Researcher: The target is a bacterial methylmalonyl-CoA epimerase: MLALDHVGIAVRHLSDAARVYETLLGLTITERYELPAEGVRIAFVRSGAVDLEFLEPVGDGGPLATFLATRGPGLHHVAFRVPDLKAALAAAVAGGATPVEPAPRRGARGSLIAFLHPSTAGGVLVELVER

The starting binder is a nanobody: QGQLVESGGGLVQPGGSLRLSCADAGSGFRFDEMAWYRQAPGKERELVARISIRGSAKYADFVKGRFTISRDNAKSTLYLQMNSLKPEDTAMYYCARIALTPHRDQRYWGQGTRVTVSA

Computed backbone of the complex, before any changes:
């Protein structure tokens, strides 16, 4: 059984998210990451058992900058927790899913992650995260 | 998944026209940005044109005004209309499908189609 781990949300500025989720909704930013080589700055907010992952572009050349330029701010991806990423990915591929990247990688928090192409889920980018 | 197959290349005189096509056999075409790149002998692969999933196009400075990128999502096919061709346009032309993640752009490449512009 897969638990929802987090929902990714693309924003122009992390301060936009802080205003809504911290100030108006009383939630707390629990983690922050600077990933300039990937062109992204990240903040996590905990809501119950699920995190919100806010994604702010750094510079104008990275994947988040591209997303914002073509699709605007908003929901970016959903992530499901798996105990064994290689096994879960193999099962998903056997069931017809298409991985975006050729191999798993480490995410911002150090967990192994993989993304399933949006064609798998009708336009939704799905992440599997090993926890 | 999905293989990109380019076609439409060939030998053409300066000033001539060619229309390149790229068919995507996979199911993901309409969810990805698409691009044409080219690589002349001894040079690095360079962007020619890029088109968003909604049809907004961007062009490299050297091709502006001469080439038009377009996509047909129903046929999963990308096009490059090339007019007023010059000898310096001689290169292998590659179709690319570009999938976005939070961390990087993942590019998927076709095998290429050769364009030769010579008198």
């Amino acid at each position: 059984m897969l638990a929802l781990d987090h929902v990714g949300i693309a924003v122009r500025h992390l301060s936009d998210a802080a205003r809504v989720y911290e100030t108006l909704l009383g939630l707390t930013i629990t983690e922050r990451y600077e990933l300039p080589a990937e062109g992204v700055r990240i903040a996590f907010v905990r809501s119950g058992a699920v995190d919100l992952e806010f994604l702010e572009p750094v510079g104008d050349g990275g994947p988040l900058a591209t997303f914002l330029a073509t699709r605007g701010p908003g929901l970016h991806h959903v992530a499901f927790r798996v105990p064994d990423l290689k096994a879960a990915l193999a099962a998903a591929v056997a069931g017809g899913a298409t991985p975006v990247e050729p191999a798993p990688r480490r995410g911002a928090r150090g967990s192994l992650i993989a993304f399933l192409h949006p064609s798998t889920a009708g336009g939704v980018l799905v992440e599997l995260v090993e926890r | 998944q999905g293989q990109l197959v380019e076609s439409g290349g060939g030998l053409v005189q300066p000033g001539g026209s060619l229309r390149l096509s790229c068919a995507d056999a996979g199911s993901g075409f309409r969810f990805d940005e698409m691009a044409w790149y080219r690589q002349a002998p001894g040079k690095e692969r360079e962007l020619v044109a890029r088109i968003s999933i909604r049809g907004s196009a961007k062009y490299a400075d050297f091709v502006k005004g001469r080439f038009t990128i377009s996509r047909d999502n129903a046929k999963s096919t990308l096009y490059l209309q090339m007019n007023s061709l010059k000898p310096e346009d001689t290169a292998m032309y590659y179709c690319a499908r570009i999938a976005l993640t939070p961390h990087r752009d993942q590019r998927y490449w076709g095998q290429g189609t050769r364009v030769t512009v010579s008198a």

How does it sit?

Modeller: Every structure and binding outcome here is computed rather than measured. Numbering is sequential along each chain, with no antibody scheme. The binder's CDR1 lies against target H117 to G123, while binder E33 and S52 meet helical target T70. CDR3 reaches across target E38, H76, V100, R105 and F115.

Researcher: With that as the template, take F31→N with H103→W. F31 rests on target P118, S119, G122 and G123; H103 hydrogen-bonds to target E38 and contacts its R105 and F115. Improvement or regression?

Modeller: A predicted regression. No reliable pose emerges, and either mutation could be responsible.

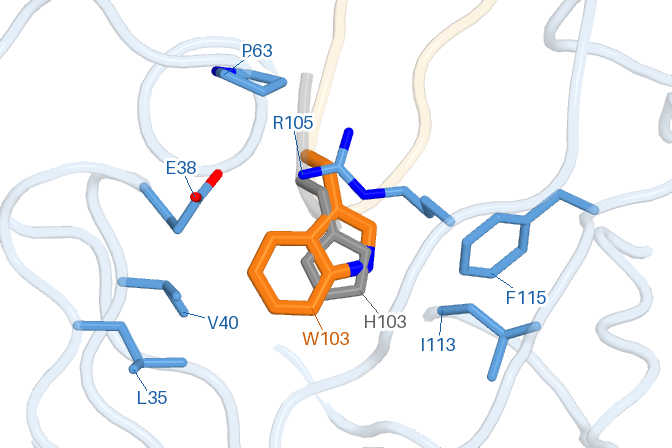
H103→W, old side chain gray and new orange, with target E38, R105 and F115 in blue. The close-ups each come from a single predicted structure, whose polar contacts are dashed; the text follows the consensus of the predictions, so the two can differ.

Researcher: CDR2's R54 grazes target T70 and R71. Does R54→S send binding up, down or flat?

Modeller: Down, in the prediction. The pose is uncertain, and such light contacts don't explain the drop.

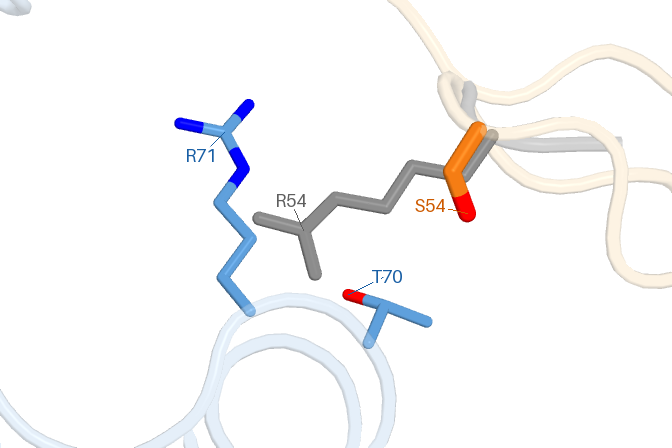
R54→S beside target T70 and R71.

Researcher: F31→G removes the ring near target P118, and R97→S replaces a hydrogen-bond partner of target H117. Is affinity expected to increase with both?

Modeller: No, a decrease is expected, with no dependable pose. Both mutations plausibly loosen the hold on that target segment.

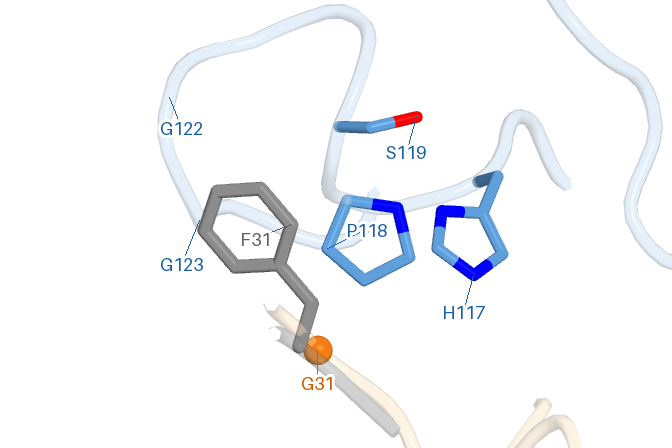
F31→G, laid onto the template's pose, with target P118, S119, G122 and G123.

Researcher: Rate I53→L with R97→K. I53 brushes target R71, and R97 bonds to target H117.

Modeller: The pair is predicted to hurt. Both mutations are conservative, yet placement becomes uncertain, leaving the cause open.

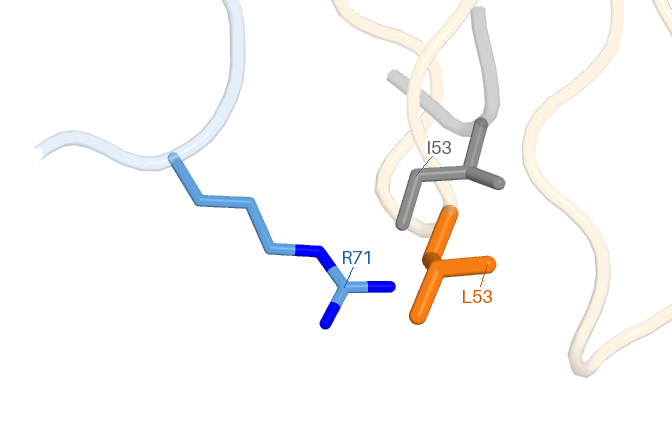
I53→L beside target R71.

Researcher: CDR3's L100 leans on target T66. Will L100→H make the binder engage more strongly?

Modeller: Yes, more strongly as modelled, so this becomes the template. Histidine only skims target P63, T66 and L125, and binder E33 loses its hydrogen bond to target T70, so the contacts don't account for the gain.

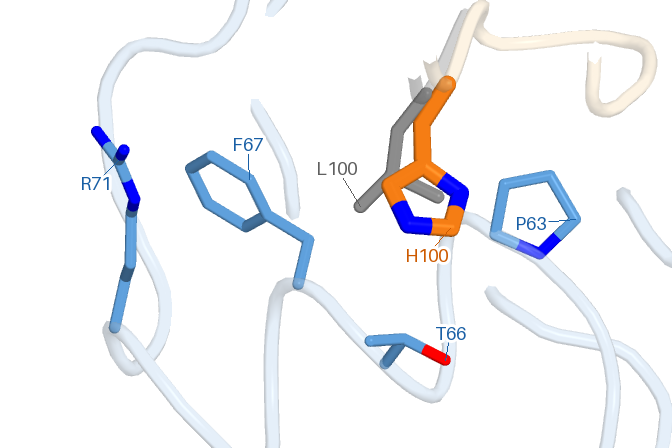
L100→H near target P63, T66 and F67.

Researcher: R54→K comes with R104→E. R54 grazes target T70; R104 forms a salt bridge with target E101 but sits near the target's positive R105. Better or worse?

Modeller: Worse, by prediction. K54 brushes target R71, while E104 pairs with target R105 and faces the target's negative E101. The reversal may just trade one repulsion for another.

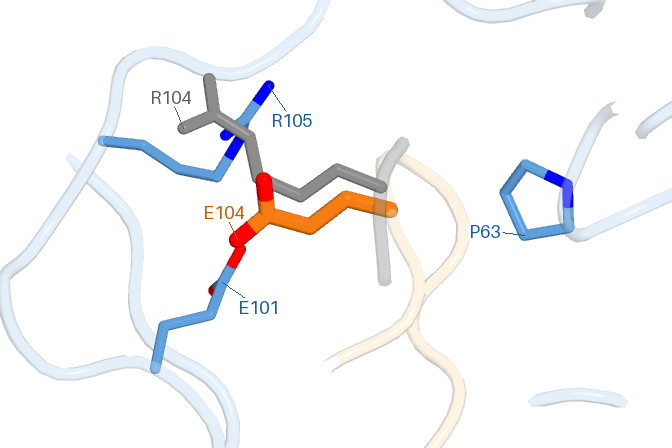
R104→E with target E101 and R105.

Researcher: Up, down or flat for H103→F with Q106→Y? H103 bonds to target E38, and Q106 lies against target V100.

Modeller: Computed binding goes down. F103 adds target L35 and I113, and Y106 adds target E101 and P102. But the hydrogen bond to E38 disappears, as do binder R97's bond and D32's packing with target H117, and binder R104's salt bridge. Those losses may outweigh the added packing.

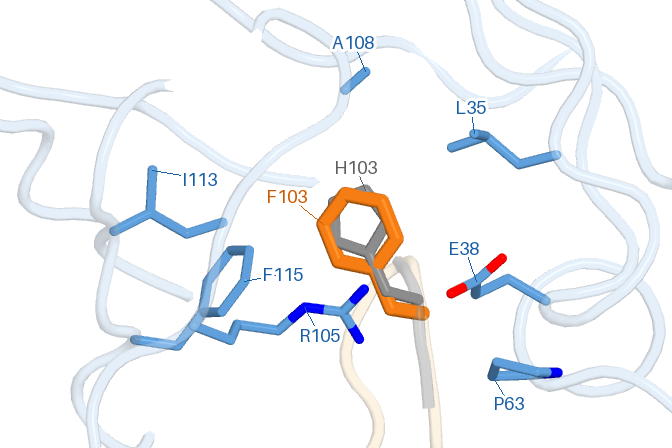
H103→F among target L35, E38, I113 and F115.

Researcher: Should R54→Q alone, at that light contact with target T70, raise affinity?

Modeller: No change is expected, and the template stays. Glutamine grazes target R71. Given serine's result, length may matter more here than charge.

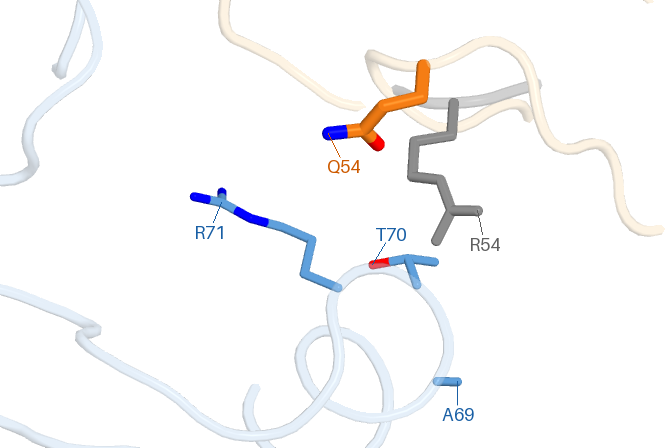
R54→Q near target T70 and R71.

Researcher: Binder D105 just reaches target P63. Does D105→P help, hurt or do neither?

Modeller: It hurts predicted binding, and the pose is unresolved. Proline may restrict CDR3's backbone unfavorably.

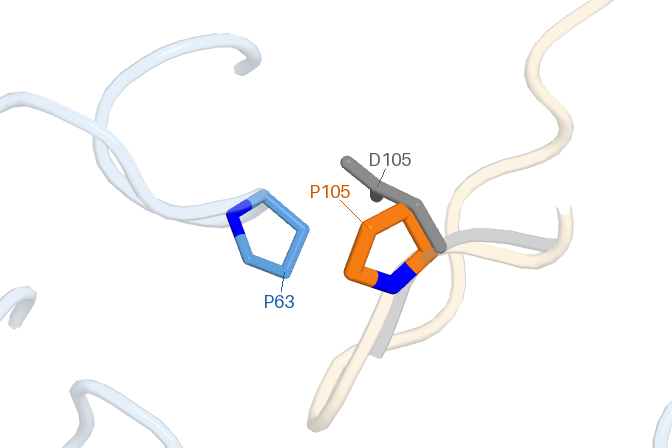
D105→P beside target P63.

Researcher: Will H103→K with D105→V, at the contacts with target E38 and P63 respectively, strengthen engagement?

Modeller: No, it is modelled as weaker. K103 forms a salt bridge with target E38 and meets its V40, while V105 settles against target P63. Losing histidine's packing with target R105 and F115 may contribute, though neither mutation is isolated.

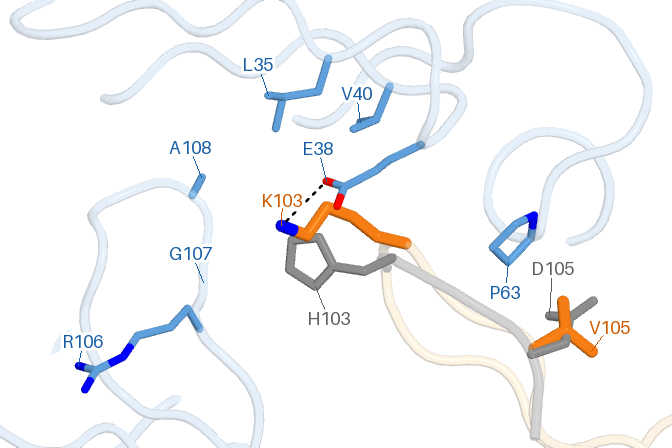
H103→K and D105→V with target E38, V40 and P63.

Researcher: Is H103→F with R104→S an improvement or a regression? The old residues bond to target E38 and E101 respectively.

Modeller: Neither; it is predicted on par, so the template stays. F103 spreads over hydrophobic target L35, V40, I42, I113 and F115, and S104 hydrogen-bonds to target E101. Phenylalanine's acceptability seems to depend on the accompanying mutation.

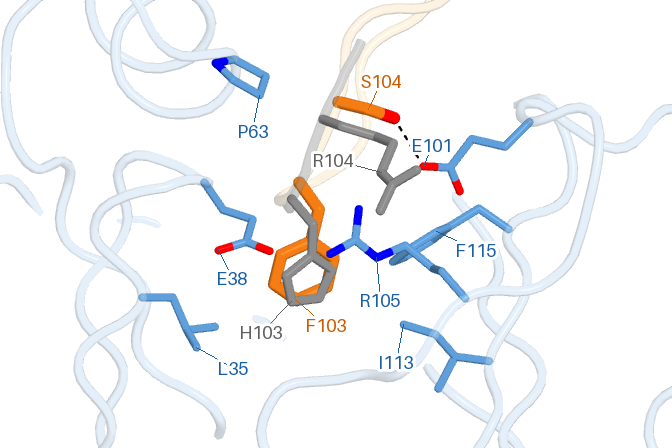
H103→F and R104→S with target E38, E101 and F115.

Researcher: CDR1's G28 lightly touches target H117 and S119. Which way does G28→Y move binding?

Modeller: Up, as computed, making this the template. Tyrosine lies against target T98 and H117 and hydrogen-bonds to T98, probably filling space that glycine leaves empty. Binder H100 also gains packing with target F67 and H76 and a bond to the latter, while binder R97 loses its bond to H117.

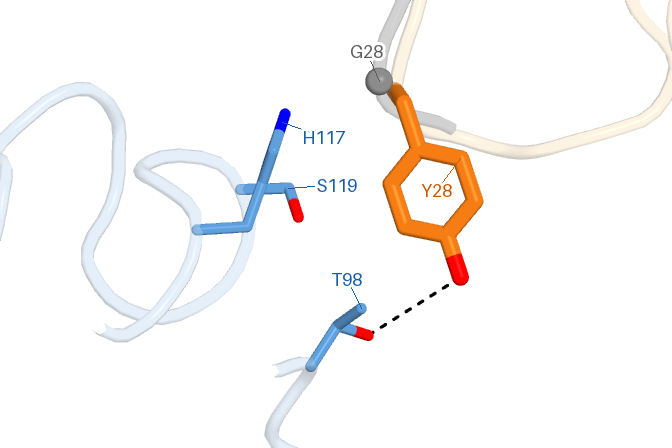
G28→Y with target T98, H117 and S119.

Researcher: Binder Y108 hydrogen-bonds to the backbone of target V100. Is Y108→R expected to increase affinity?

Modeller: No, a large decrease is expected, without a trustworthy pose. The rigid ring may position that bond in a way flexible arginine cannot.

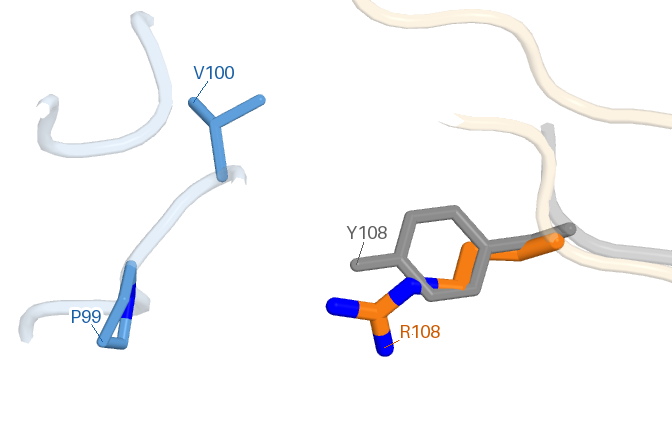
Y108→R beside target P99 and V100.

Researcher: Rate H100→V. H100 now contacts target P63 and F67 and bonds to target H76.

Modeller: It is predicted to hurt. Valine keeps only P63, and binder T101 loses contact with target E101. A short, branched side chain probably lacks the reach.

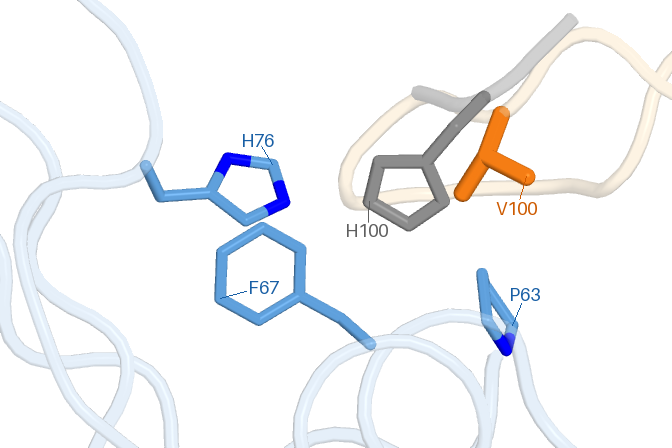
H100→V with target P63, F67 and H76.

Researcher: Binder P102 sits against the target's strand residues H76 and F115. Will P102→L bind more strongly?

Modeller: No, far less strongly in the prediction. Leucine contacts target L55 and F115, while binder H100 loses its packing with target P63 and F67 and its bond to H76. Proline likely shapes the loop for its neighbors.

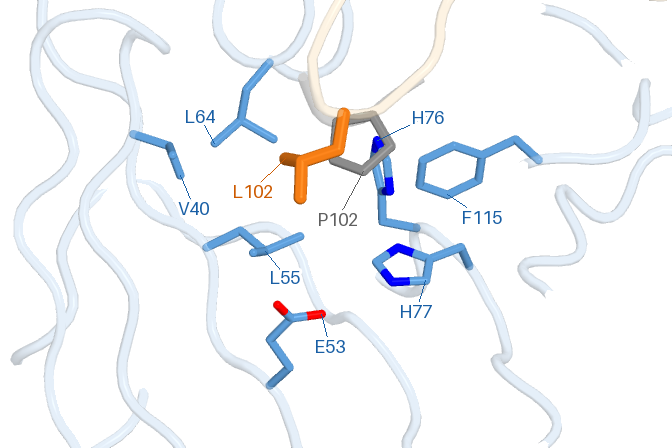
P102→L among target L55, H76 and F115.

Researcher: D32→L with H103→I replaces hydrogen-bond partners of target H117 and E38 respectively. Improvement or regression?

Modeller: A large predicted regression, with no settled pose. Neither new side chain can hydrogen-bond, a plausible cause, though their shares are unknown.

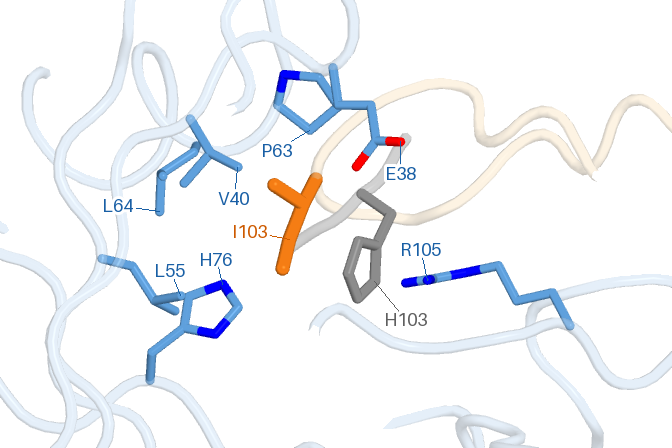
H103→I near target E38, V40 and R105.

Researcher: Up, down or flat for S52→T with H103→T? S52 now grazes target T70; H103 still meets target E38, R105 and F115.

Modeller: Predicted binding goes up, and both enter the template. T52 still only grazes T70. T103 contacts target E38 and V40, both it and binder T101 hydrogen-bond to target R105, and binder R104 forms a salt bridge with E38. This network may outweigh losses such as binder H100's bond to target H76, but neither mutation can be credited alone.

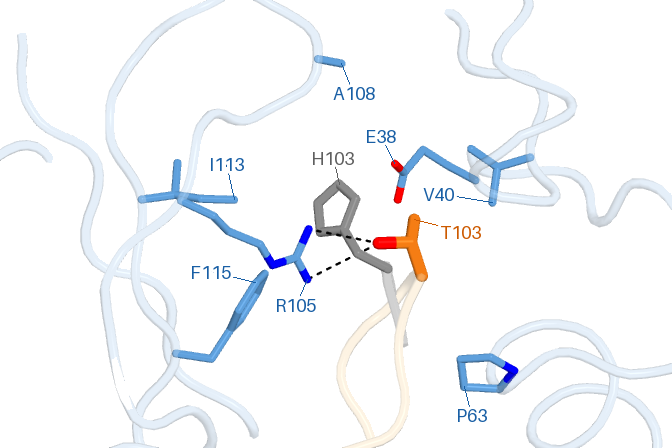
H103→T with target E38, V40 and R105.

Researcher: Is E33→V with H100→Q expected to raise affinity? E33 now skims target T66, and H100 rests on target P63.

Modeller: Yes, an increase is expected, and both are kept. V33 remains marginal at T66, while Q100 lies against both P63 and T66, though binder D105 loses its packing with P63. Glutamine may suit this target helix better, but the two effects aren't separated.

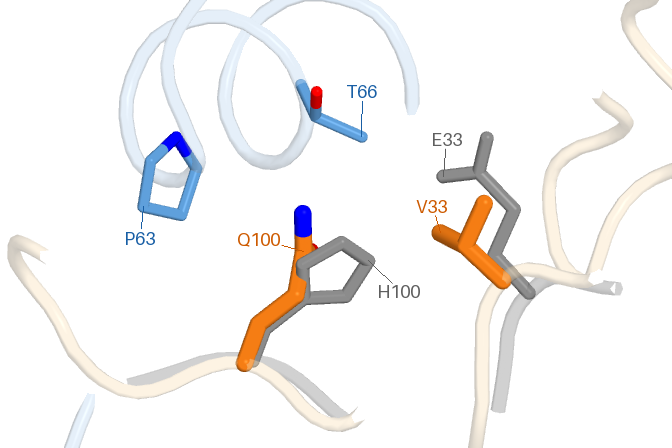
H100→Q and E33→V with target P63 and T66.

Researcher: Which design ranks highest overall?

Modeller: That one, carrying G28→Y, E33→V, S52→T, L100→Q and H103→T. It has a confidently modelled interface and is predicted to bind far better than the start: QGQLVESGGGLVQPGGSLRLSCADAGSYFRFDVMAWYRQAPGKERELVARITIRGSAKYADFVKGRFTISRDNAKSTLYLQMNSLKPEDTAMYYCARIAQTPTRDQRYWGQGTRVTVSA

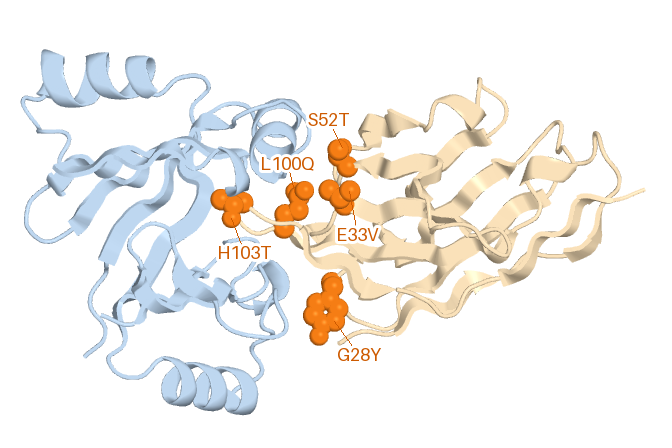
The whole final complex, target pale blue and binder pale orange, with side chains that differ from the start as orange spheres.

Researcher: What does this target want from a binder?

Modeller: In CDR1, the predictions favor aromatic side chains at 28 and 31, covering target T98 and the segment from H117 to G123, with binder D32 hydrogen-bonding to H117. In CDR2, a long polar residue at 54 suits the area around target T70 and R71.

In CDR3, they favor proline at 102 against target H76 and F115, and tyrosine at 108 bonding to the backbone of target V100. Position 100 suits a polar side chain with reach, histidine or glutamine, near target P63 and T66. The best design has threonines at 101 and 103 and arginine at 104, forming a polar network with target R105 and E38.

They argue most clearly against leucine at binder 102 and arginine at 108, and also against serine at 54, valine at 100 and proline at 105. Making 32 and 103 hydrophobic together fares very poorly, and variants changing binder F31 or R97 also fall, though that evidence comes only from pairs. Added packing or a new salt bridge is no guarantee of better predicted binding when existing contacts are lost.